Client: What is the target, and where does the antibody sit on it?

Consultant: It is an HD domain-containing protein from the mosquito Anopheles atroparvus, possibly just one domain of it. The site spans two loops and the neighboring helices.

Client: These are the sequences, numbered sequentially along each chain rather than by an antibody scheme.

Target: MAGITSEELLKTYTKCVNFAAIKHRNQRRLDTEQTPYVNHPIGVAYILTAEAGVTNLEVLQAAILHDTVEDTETTFEEIETHFGATVRSLVQERHDC

Starting antibody Fv: VH: EVHLVESGGALVKPGGSLKLSCAASGFLLAYYHFSWVRQTPDKRLEWVATINNDGSNIYYPDSVKGQFTISRDNAKNTLYLQMSSLKSEDTAMYYCSITQHRMLLYWGQGTSVTVSS VL: DVLMTQTPLSLPVSLGDQASISCKSSQSLVSFFGINYLEWYLQKPGQSPKLLVYKASNRISGVPDRFSGSGSGTDFTLKISRVEAEDLGTYYCFQNKHRPYAFGGGTKLEIK

This is the structural model for those sequences.
């Protein structure tokens, strides 16, 4: 988090959550309630913070975005433009393995 | 309650074409990802295609790329597999499956394709 | 491509026995997040396959706790602590980390 203020961190994090929510807006989980899909990547980020103590911004953003390229029209270039090369690399490593 | 019913399987000659359908009921197809998986006579399973909920992302193994085309018509709640240039090794039971996180969560009953002279 | 090797090909048992099925992959299936992209499916005679275990060790809702998946990386095991008649059929492991995704060759669990 070197070089980022608490205010900028919050803005960047909420931008990421909003981006994922928009990209997954027409996707549902296969459960009895047909839950909006985006609660899955948000839940992953929650487990990382609340249970594993992970607070690195770029890791949390990658967790939120990890299915966007595979599941939606999102491109890796789009992720890099909005969230930087490190977030893109983390998402791409998950997608392309 | 969720139902997937595959259809369109037939006996075809080598070089022929066939279009398989997978009709969904009890849910909106538009919300979910789908895959086609085939089972050859020796009981081996092979993943052959995946399509996301709006068709913007489609994946195939190289073994069928350029030969098979997965598509969806969300208004008709139906998934398709167009197969061309069929070969004897394409003989199989073809299943459609609801896919989430690359998992094949629910499978239809399958439709049989036989490619023989 | 990832080669998936299951052993044994046939596993004859008596009801109540413990059964153990091995699946080995030619490439690692663990992500940098520590998730193993390995699943187990059961196909009963005359039926389509059904998912039992995902992420190597997580049972799908409704799967009895006598089923236990374990392993990481390239070596995975499915154990059934007390085989029941409804457990008979062919078990497949499936890797979904590397495209093309691939199944193992299957292990037929059958009565001695």
């Amino acid at each position: 988090m070197a070089g980022i203020t608490s205010e900028e961190l919050l803005k960047t994090y909420t931008k990421c959550v909003n981006f994922a929510a928009i990209k997954h807006r027409n996707q549902r989980r296969l459960d009895t309630e047909q839950t909006p899909y985006v609660n899955h990547p948000i839940g992953v980020a929650y487990i990382l913070t609340a249970e594993a103590g992970v607070t690195n911004l770029e890791v949390l953003q990658a967790a939120i975005l990890h299915d966007t390229v595979e599941d939606t029209e999102t491109t890796f270039e789009e992720i890099e433009t909005h969230f930087g090369a490190t977030v893109r690399s983390l998402v791409q490593e998950r997608h392309d393995c | 309650e969720v139902h997937l019913v595959e259809s369109g399987g037939a006996l075809v000659k080598p070089g022929g074409s066939l279009k398989l359908s997978c009709a969904a009921s009890g849910f909106l197809l538009a919300y979910y990802h789908f895959s086609w998986v085939r089972q050859t006579p020796d009981k081996r399973l092979e993943w052959v295609a995946t399509i996301n909920n709006d068709g913007s992302n489609i994946y195939y193994p190289d073994s069928v790329k350029g030969q098979f085309t997965i598509s969806r018509d969300n208004a008709k709640n139906t998934l398709y597999l167009q197969m061309s240039s069929l070969k004897s090794e394409d003989t199989a039971m073809y299943y459609c499956s609801i896919t989430q996180h690359r998992m094949l969560l629910y499978w239809g009953q399958g439709t049989s394709v036989t490619v023989s002279s | 491509d990832v080669l998936m090797t299951q052993t044994p090909l046939s596993l004859p048992v008596s009801l109540g026995d413990q059964a153990s099925i091995s699946c080995k992959s030619s490439q690692s299936l663990v992500s940098f997040f520590g998730i193993n992209y390995l699943e187990w499916y059961l196909q009963k005679p005359g039926q389509s396959p059904k998912l039992l275990v995902y992420k190597a060790s997580n049972r799908i809702s409704g799967v009895p706790d006598r089923f236990s998946g374990s392993g990481s990386g390239t070596d995975f095991t499915l154990k059934i602590s007390r085989v029941e008649a409804e457990d008979l059929g062919t078990y497949y492991c499936f890797q979904n980390k590397h495209r093309p995704y691939a199944f193992g060759g299957g292990t037929k669990l059958e009565i001695k």

Consultant: The target loops include N26 to L30, with two arginines, and the acidic stretch V69 to E73. However plausible, every structure and binding effect here is computed, not measured.

Client: Does binding rise with two heavy replacements, Y to A at position 31 and N to Y at position 52?

Consultant: No, it is predicted to fall sharply. Heavy Y31 lies against target R28, and heavy N52 hydrogen-bonds to the backbone of target D71. Alanine may give up packing while tyrosine crowds the acidic loop, but the candidate has no reliable pose, and either could be responsible.

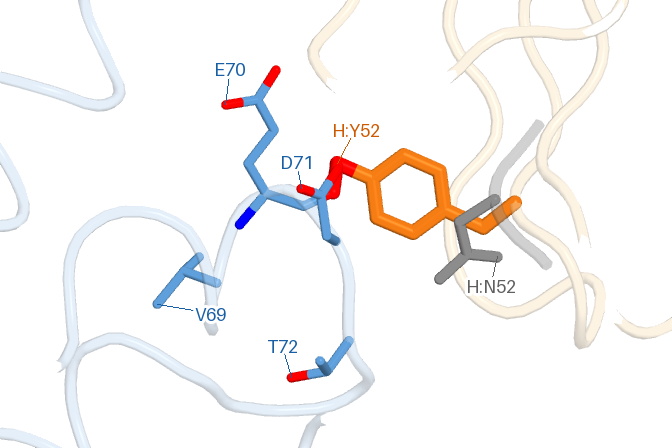
Heavy N to Y at position 52 beside target V69 to T72, with the old side chain gray, the new one orange and target residues blue. The close-ups each come from a single predicted structure, whose polar contacts are dashed; the text follows the consensus of the predictions, so the two can differ.

Client: Does light Y to K at position 101 outperform the best design so far?

Consultant: No, predicted performance is on par. This CDR-L3 tyrosine only grazes target E70, and lysine finds no lasting contact despite its complementary charge.

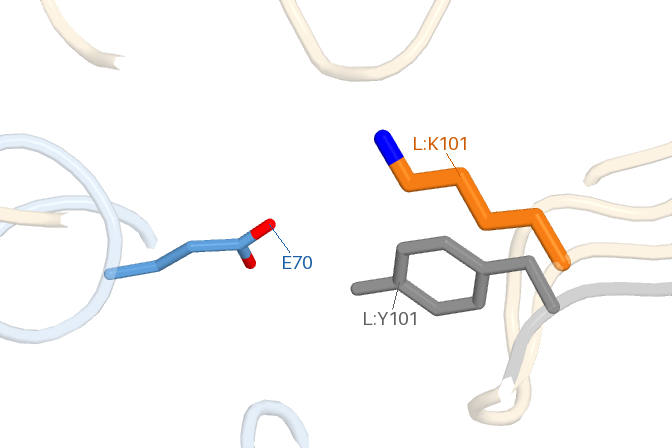
Light Y to K at position 101, with target E70.

Client: What happens with heavy R to T at position 102?

Consultant: Predicted binding is roughly unchanged. The arginine forms a salt bridge with target E70 but sits near the positive target R94. Threonine keeps the packing on E70 and sheds both charge effects, which may cancel. Heavy N52 also stops packing on target D71, and light R99 loses its hydrogen bond to target H95.

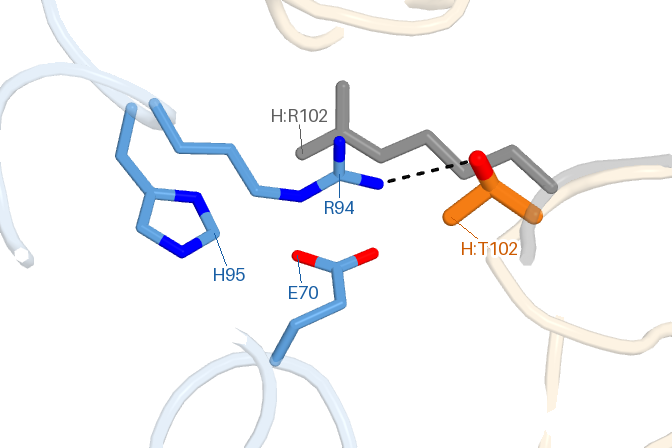
Heavy R to T at position 102, with target E70, R94 and H95.

Client: How does light Y to F at position 101 look?

Consultant: Unremarkable, with modelled binding about level. The slight touch on target E70 fades, as does light R99's bond to target H95. Like lysine, phenylalanine suggests this position contributes little here.

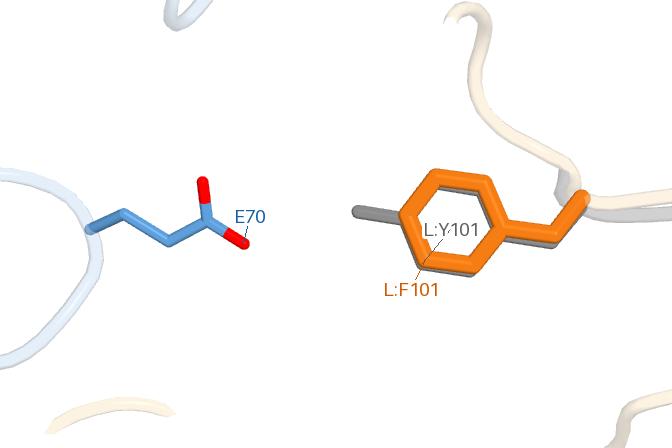
Light Y to F at position 101, near target E70.

Client: Is binding diminished by heavy Y to F at position 31 with heavy S to N at position 56?

Consultant: No, it is expected to stay about the same. Heavy F31 keeps the packing and backbone hydrogen bond with target R28, so the hydroxyl seems dispensable. Heavy 56 still only brushes the acidic loop, and heavy N53 gains packing on target Q27.

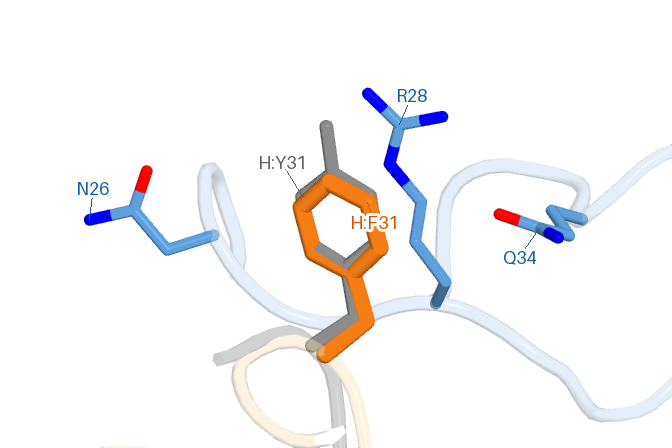
Heavy Y to F at position 31, with target N26, R28 and Q34.

Client: Gain, loss or no change from heavy Y to W at position 59 and heavy R to K at position 102?

Consultant: A predicted loss. Both original residues rest on target E70, and heavy Y59 hydrogen-bonds to target H95. The new arrangement is uncertain. Since position 102 tolerates threonine, I suspect the bulky tryptophan, though neither replacement is isolated.

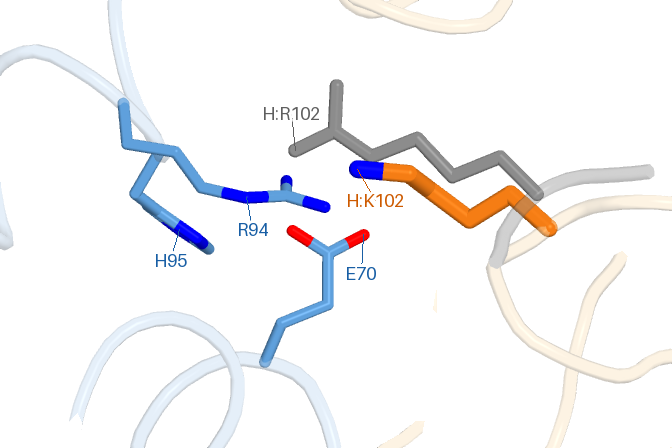
Heavy R to K at position 102, with target E70, R94 and H95.

Client: Does binding rise after heavy Y to K at position 32?

Consultant: No, computed binding drops steeply. This CDR-H1 tyrosine packs along target R28, R29 and L30 and hydrogen-bonds to R29's backbone. Lysine yields no dependable pose, plausibly because it removes the ring and brings positive charge toward two arginines.

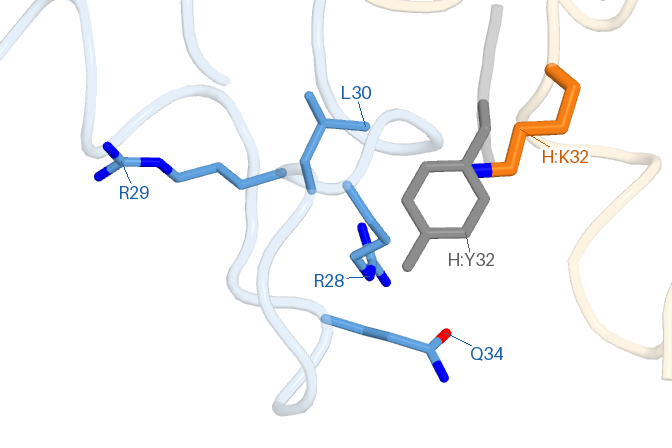
Heavy Y to K at position 32, with target R28, R29, L30 and Q34.

Client: Is heavy Y to A at position 32, with heavy N to K at position 57, an advance?

Consultant: No, it underperforms in the prediction. Alanine also removes the ring, while lysine displaces an amide that bonds to the backbone of target V69, E70 and T72. Either could matter, and the complex is too uncertain to say which.

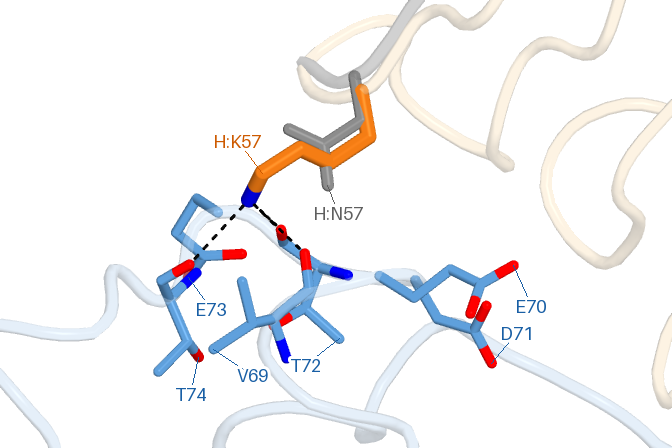
Heavy N to K at position 57, along target V69 to T74.

Client: What if we take heavy N to D at position 53 and heavy S to D at position 56?

Consultant: Predicted binding gets much weaker. Heavy N53 hydrogen-bonds to the backbone of target N26, and heavy S56 skims target T72 and E73. No clear pose emerges, but two more negative charges near the acidic loop could be repelled.

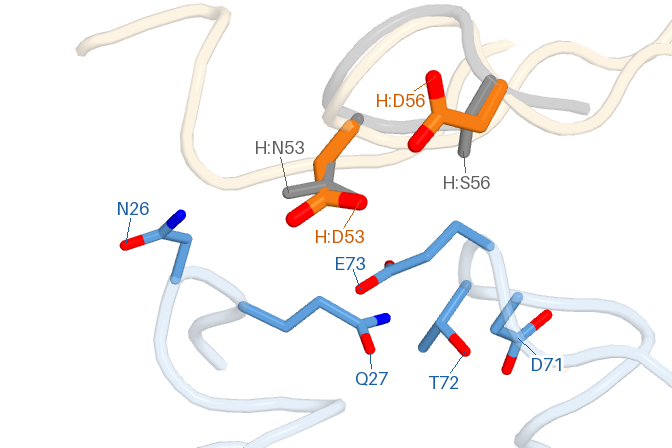
Heavy N to D at position 53 and S to D at position 56, with target N26, Q27 and D71 to E73.

Client: How does heavy Q to Y at position 100 look?

Consultant: Very poor, as modelled. This CDR-H3 glutamine packs against target R29 and hydrogen-bonds to the backbone of target L30. The candidate cannot be placed confidently; a rigid ring may not fit where the slender side chain does.

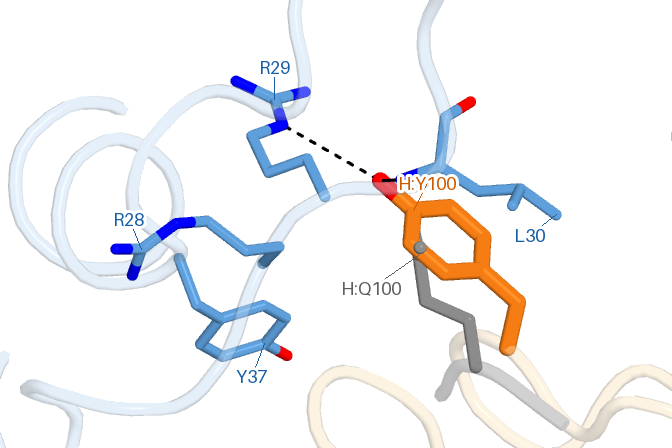
Heavy Q to Y at position 100, with target R28, R29, L30 and Y37.

Client: Is binding diminished by heavy N to K at position 53 with light R to F at position 99?

Consultant: Yes, greatly, according to the prediction. The original residues hydrogen-bond to target N26 and H95, respectively. Phenylalanine's side chain cannot make such a bond, and lysine may be too long, but there is no trustworthy pose and their effects cannot be separated.

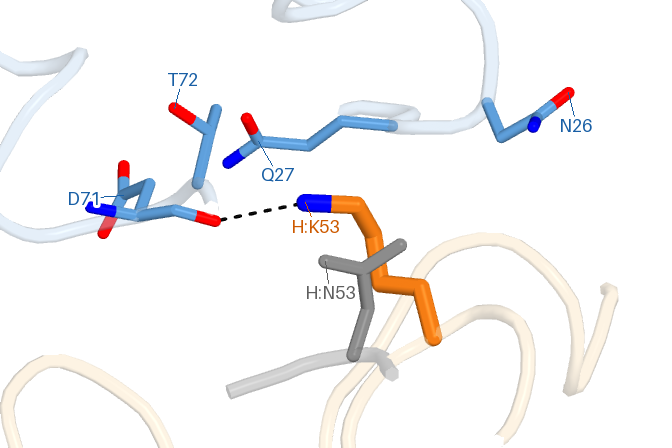
Heavy N to K at position 53, with target N26, Q27, D71 and T72.

Client: Gain, loss or no change from heavy D to T at position 54?

Consultant: A predicted gain, making this the best design so far. The aspartate sits near the negative target E73. Threonine makes no steady contact, so the benefit probably comes from relieving repulsion. Heavy Y31 also gains packing on target Q34, and heavy Y59 a bond to target E70's backbone.

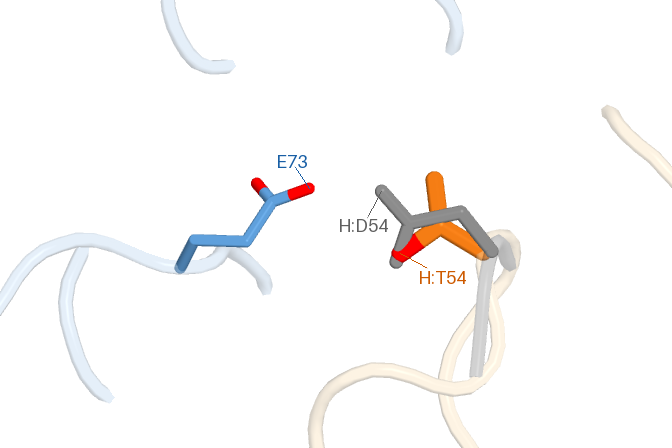
Heavy D to T at position 54, with target E73.

Client: Keeping that, does binding rise with heavy Y to R at position 31 and heavy S to N at position 56?

Consultant: No, it is expected to fall a long way, leaving no convincing pose. The marginal position 56 accepts asparagine in an earlier pairing, so suspicion falls on arginine, which trades the ring against target R28 and Q34 for a charge like R28's own.

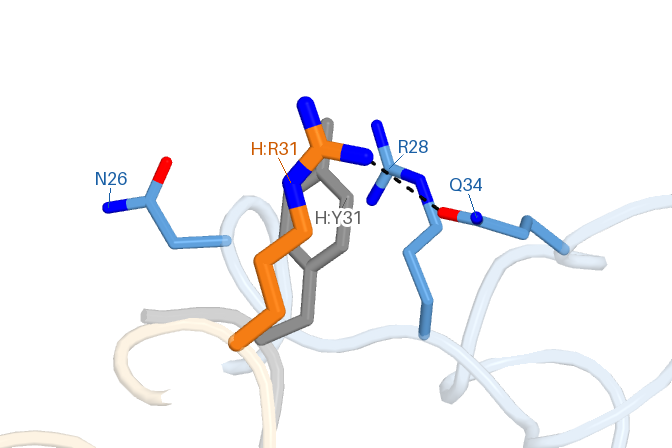
Heavy Y to R at position 31, near target N26, R28 and Q34.

Client: Does light K to R at position 97 beat the best design so far?

Consultant: No, they are computed to be on par. Both long, positive side chains lean on target C97. Heavy Y32 adds packing on target R29, to no evident benefit.

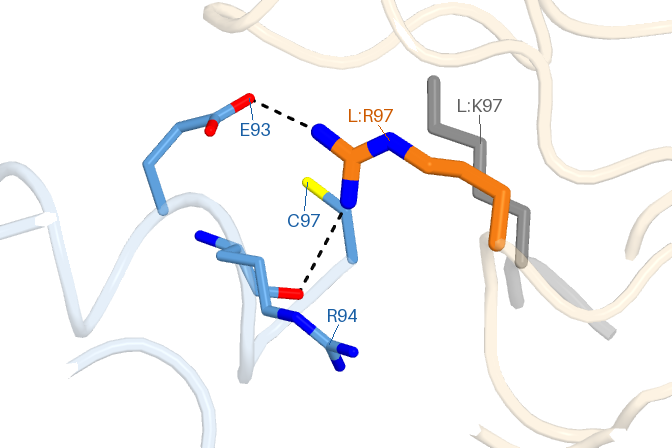
Light K to R at position 97, with target E93, R94 and C97.

Client: What happens with heavy Q to E at position 100 and heavy H to S at position 101?

Consultant: Predicted binding improves, and both replacements are carried forward. Glutamate keeps glutamine's shape and contacts, adding a salt bridge to target R29 and packing on target Y37. Serine retains histidine's hydrogen bond to that Y37 but gives up packing on it and target H40. Heavy Y32 gains packing on R29 too. The salt bridge is a likely contributor, though the improvement belongs to the pair.

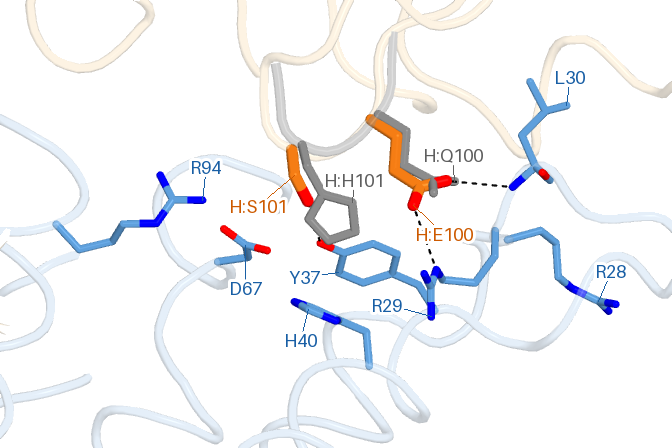
Heavy Q to E at position 100 and H to S at position 101, with target residues including R29, L30, Y37 and H40.

Client: How do light F to L at position 33 and light Y to L at position 37 look?

Consultant: Promising: modelled binding improves, so both stay. Light 33 shifts from grazing target V59 and A62 to grazing the nonpolar target V44, L48 and A63. Light 37 loses its hydrogen bond to target R94, while light F32 gains packing on A62 and R94. Perhaps smaller neighbors let that ring settle against the helices.

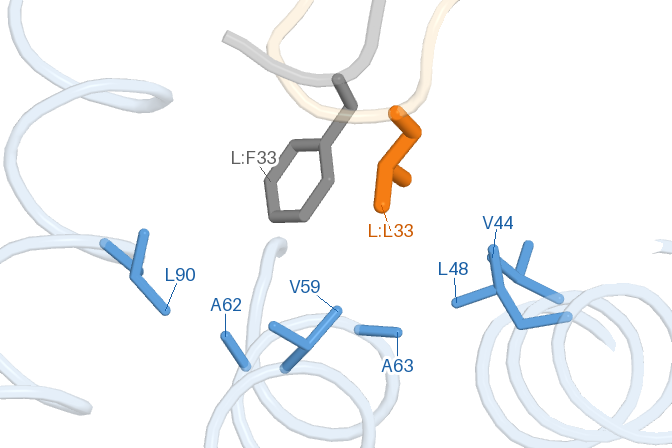
Light F to L at position 33, with target residues including V44, L48, V59, A62 and A63.

Client: Is binding diminished by heavy N to T at position 57?

Consultant: Yes, predicted binding is far weaker. Asparagine bonds to the backbone of target V69, E70 and T72; the shorter threonine reaches only T72. Heavy Y59 loses its bond to E70's backbone, and heavy R102 and light R99 lose theirs to target H95's, although R102 gains packing on E70. The amide seems to hold a wider network together.

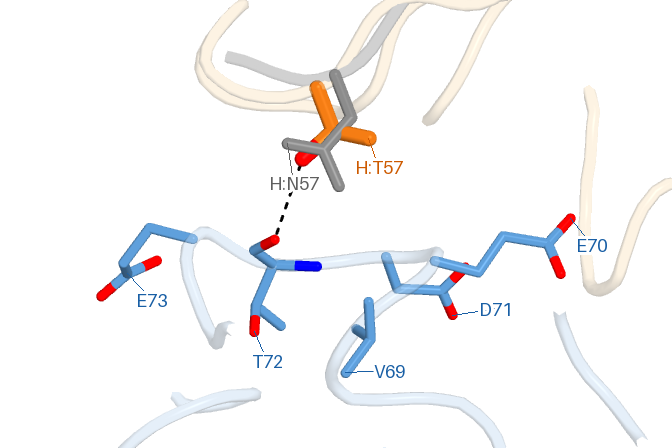
Heavy N to T at position 57, with target V69 to E73.

Client: Which design is best overall?

Consultant: The one with heavy T54, E100 and S101 and light L33 and L37. It is predicted to bind far better than the start, with moderate confidence in its interface.

Final sequence: VH: EVHLVESGGALVKPGGSLKLSCAASGFLLAYYHFSWVRQTPDKRLEWVATINNTGSNIYYPDSVKGQFTISRDNAKNTLYLQMSSLKSEDTAMYYCSITESRMLLYWGQGTSVTVSS VL: DVLMTQTPLSLPVSLGDQASISCKSSQSLVSFLGINLLEWYLQKPGQSPKLLVYKASNRISGVPDRFSGSGSGTDFTLKISRVEAEDLGTYYCFQNKHRPYAFGGGTKLEIK

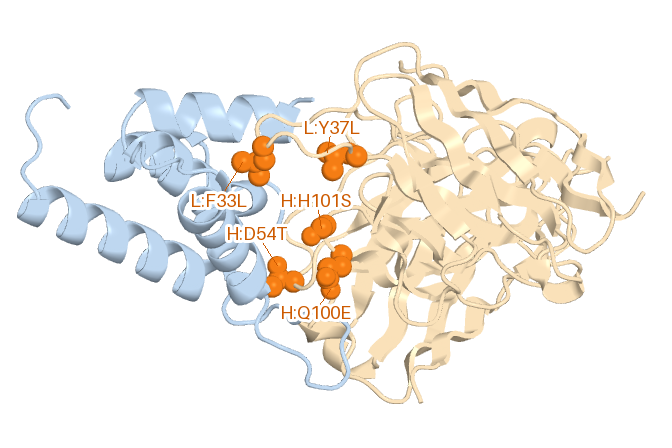
The final complex, with the target pale blue, the antibody pale orange and side chains differing from the start as orange spheres.

Client: So what does this target want from a binder?

Consultant: Against its arginine loop, the predictions favor aromatic rings at heavy 31 and 32 and a slender side chain at heavy 100, with glutamate pairing with target R29 and a small hydrogen-bonding serine beside it. They disfavor positive charge at heavy 31 or 32 and a ring at heavy 100.

Around its acidic loop, they favor neutral polar residues: asparagine at heavy 57 above all, threonine at heavy 54 and, on less direct evidence, the backbone-binding asparagines at heavy 52 and 53. Extra negative charge or bulk looks risky there.

Toward the helices, they favor light F32 with leucines at light 33 and 37, and keeping heavy Y59 and light R99 against target E70 and H95. Heavy 102 and light 97 and 101 appear more forgiving.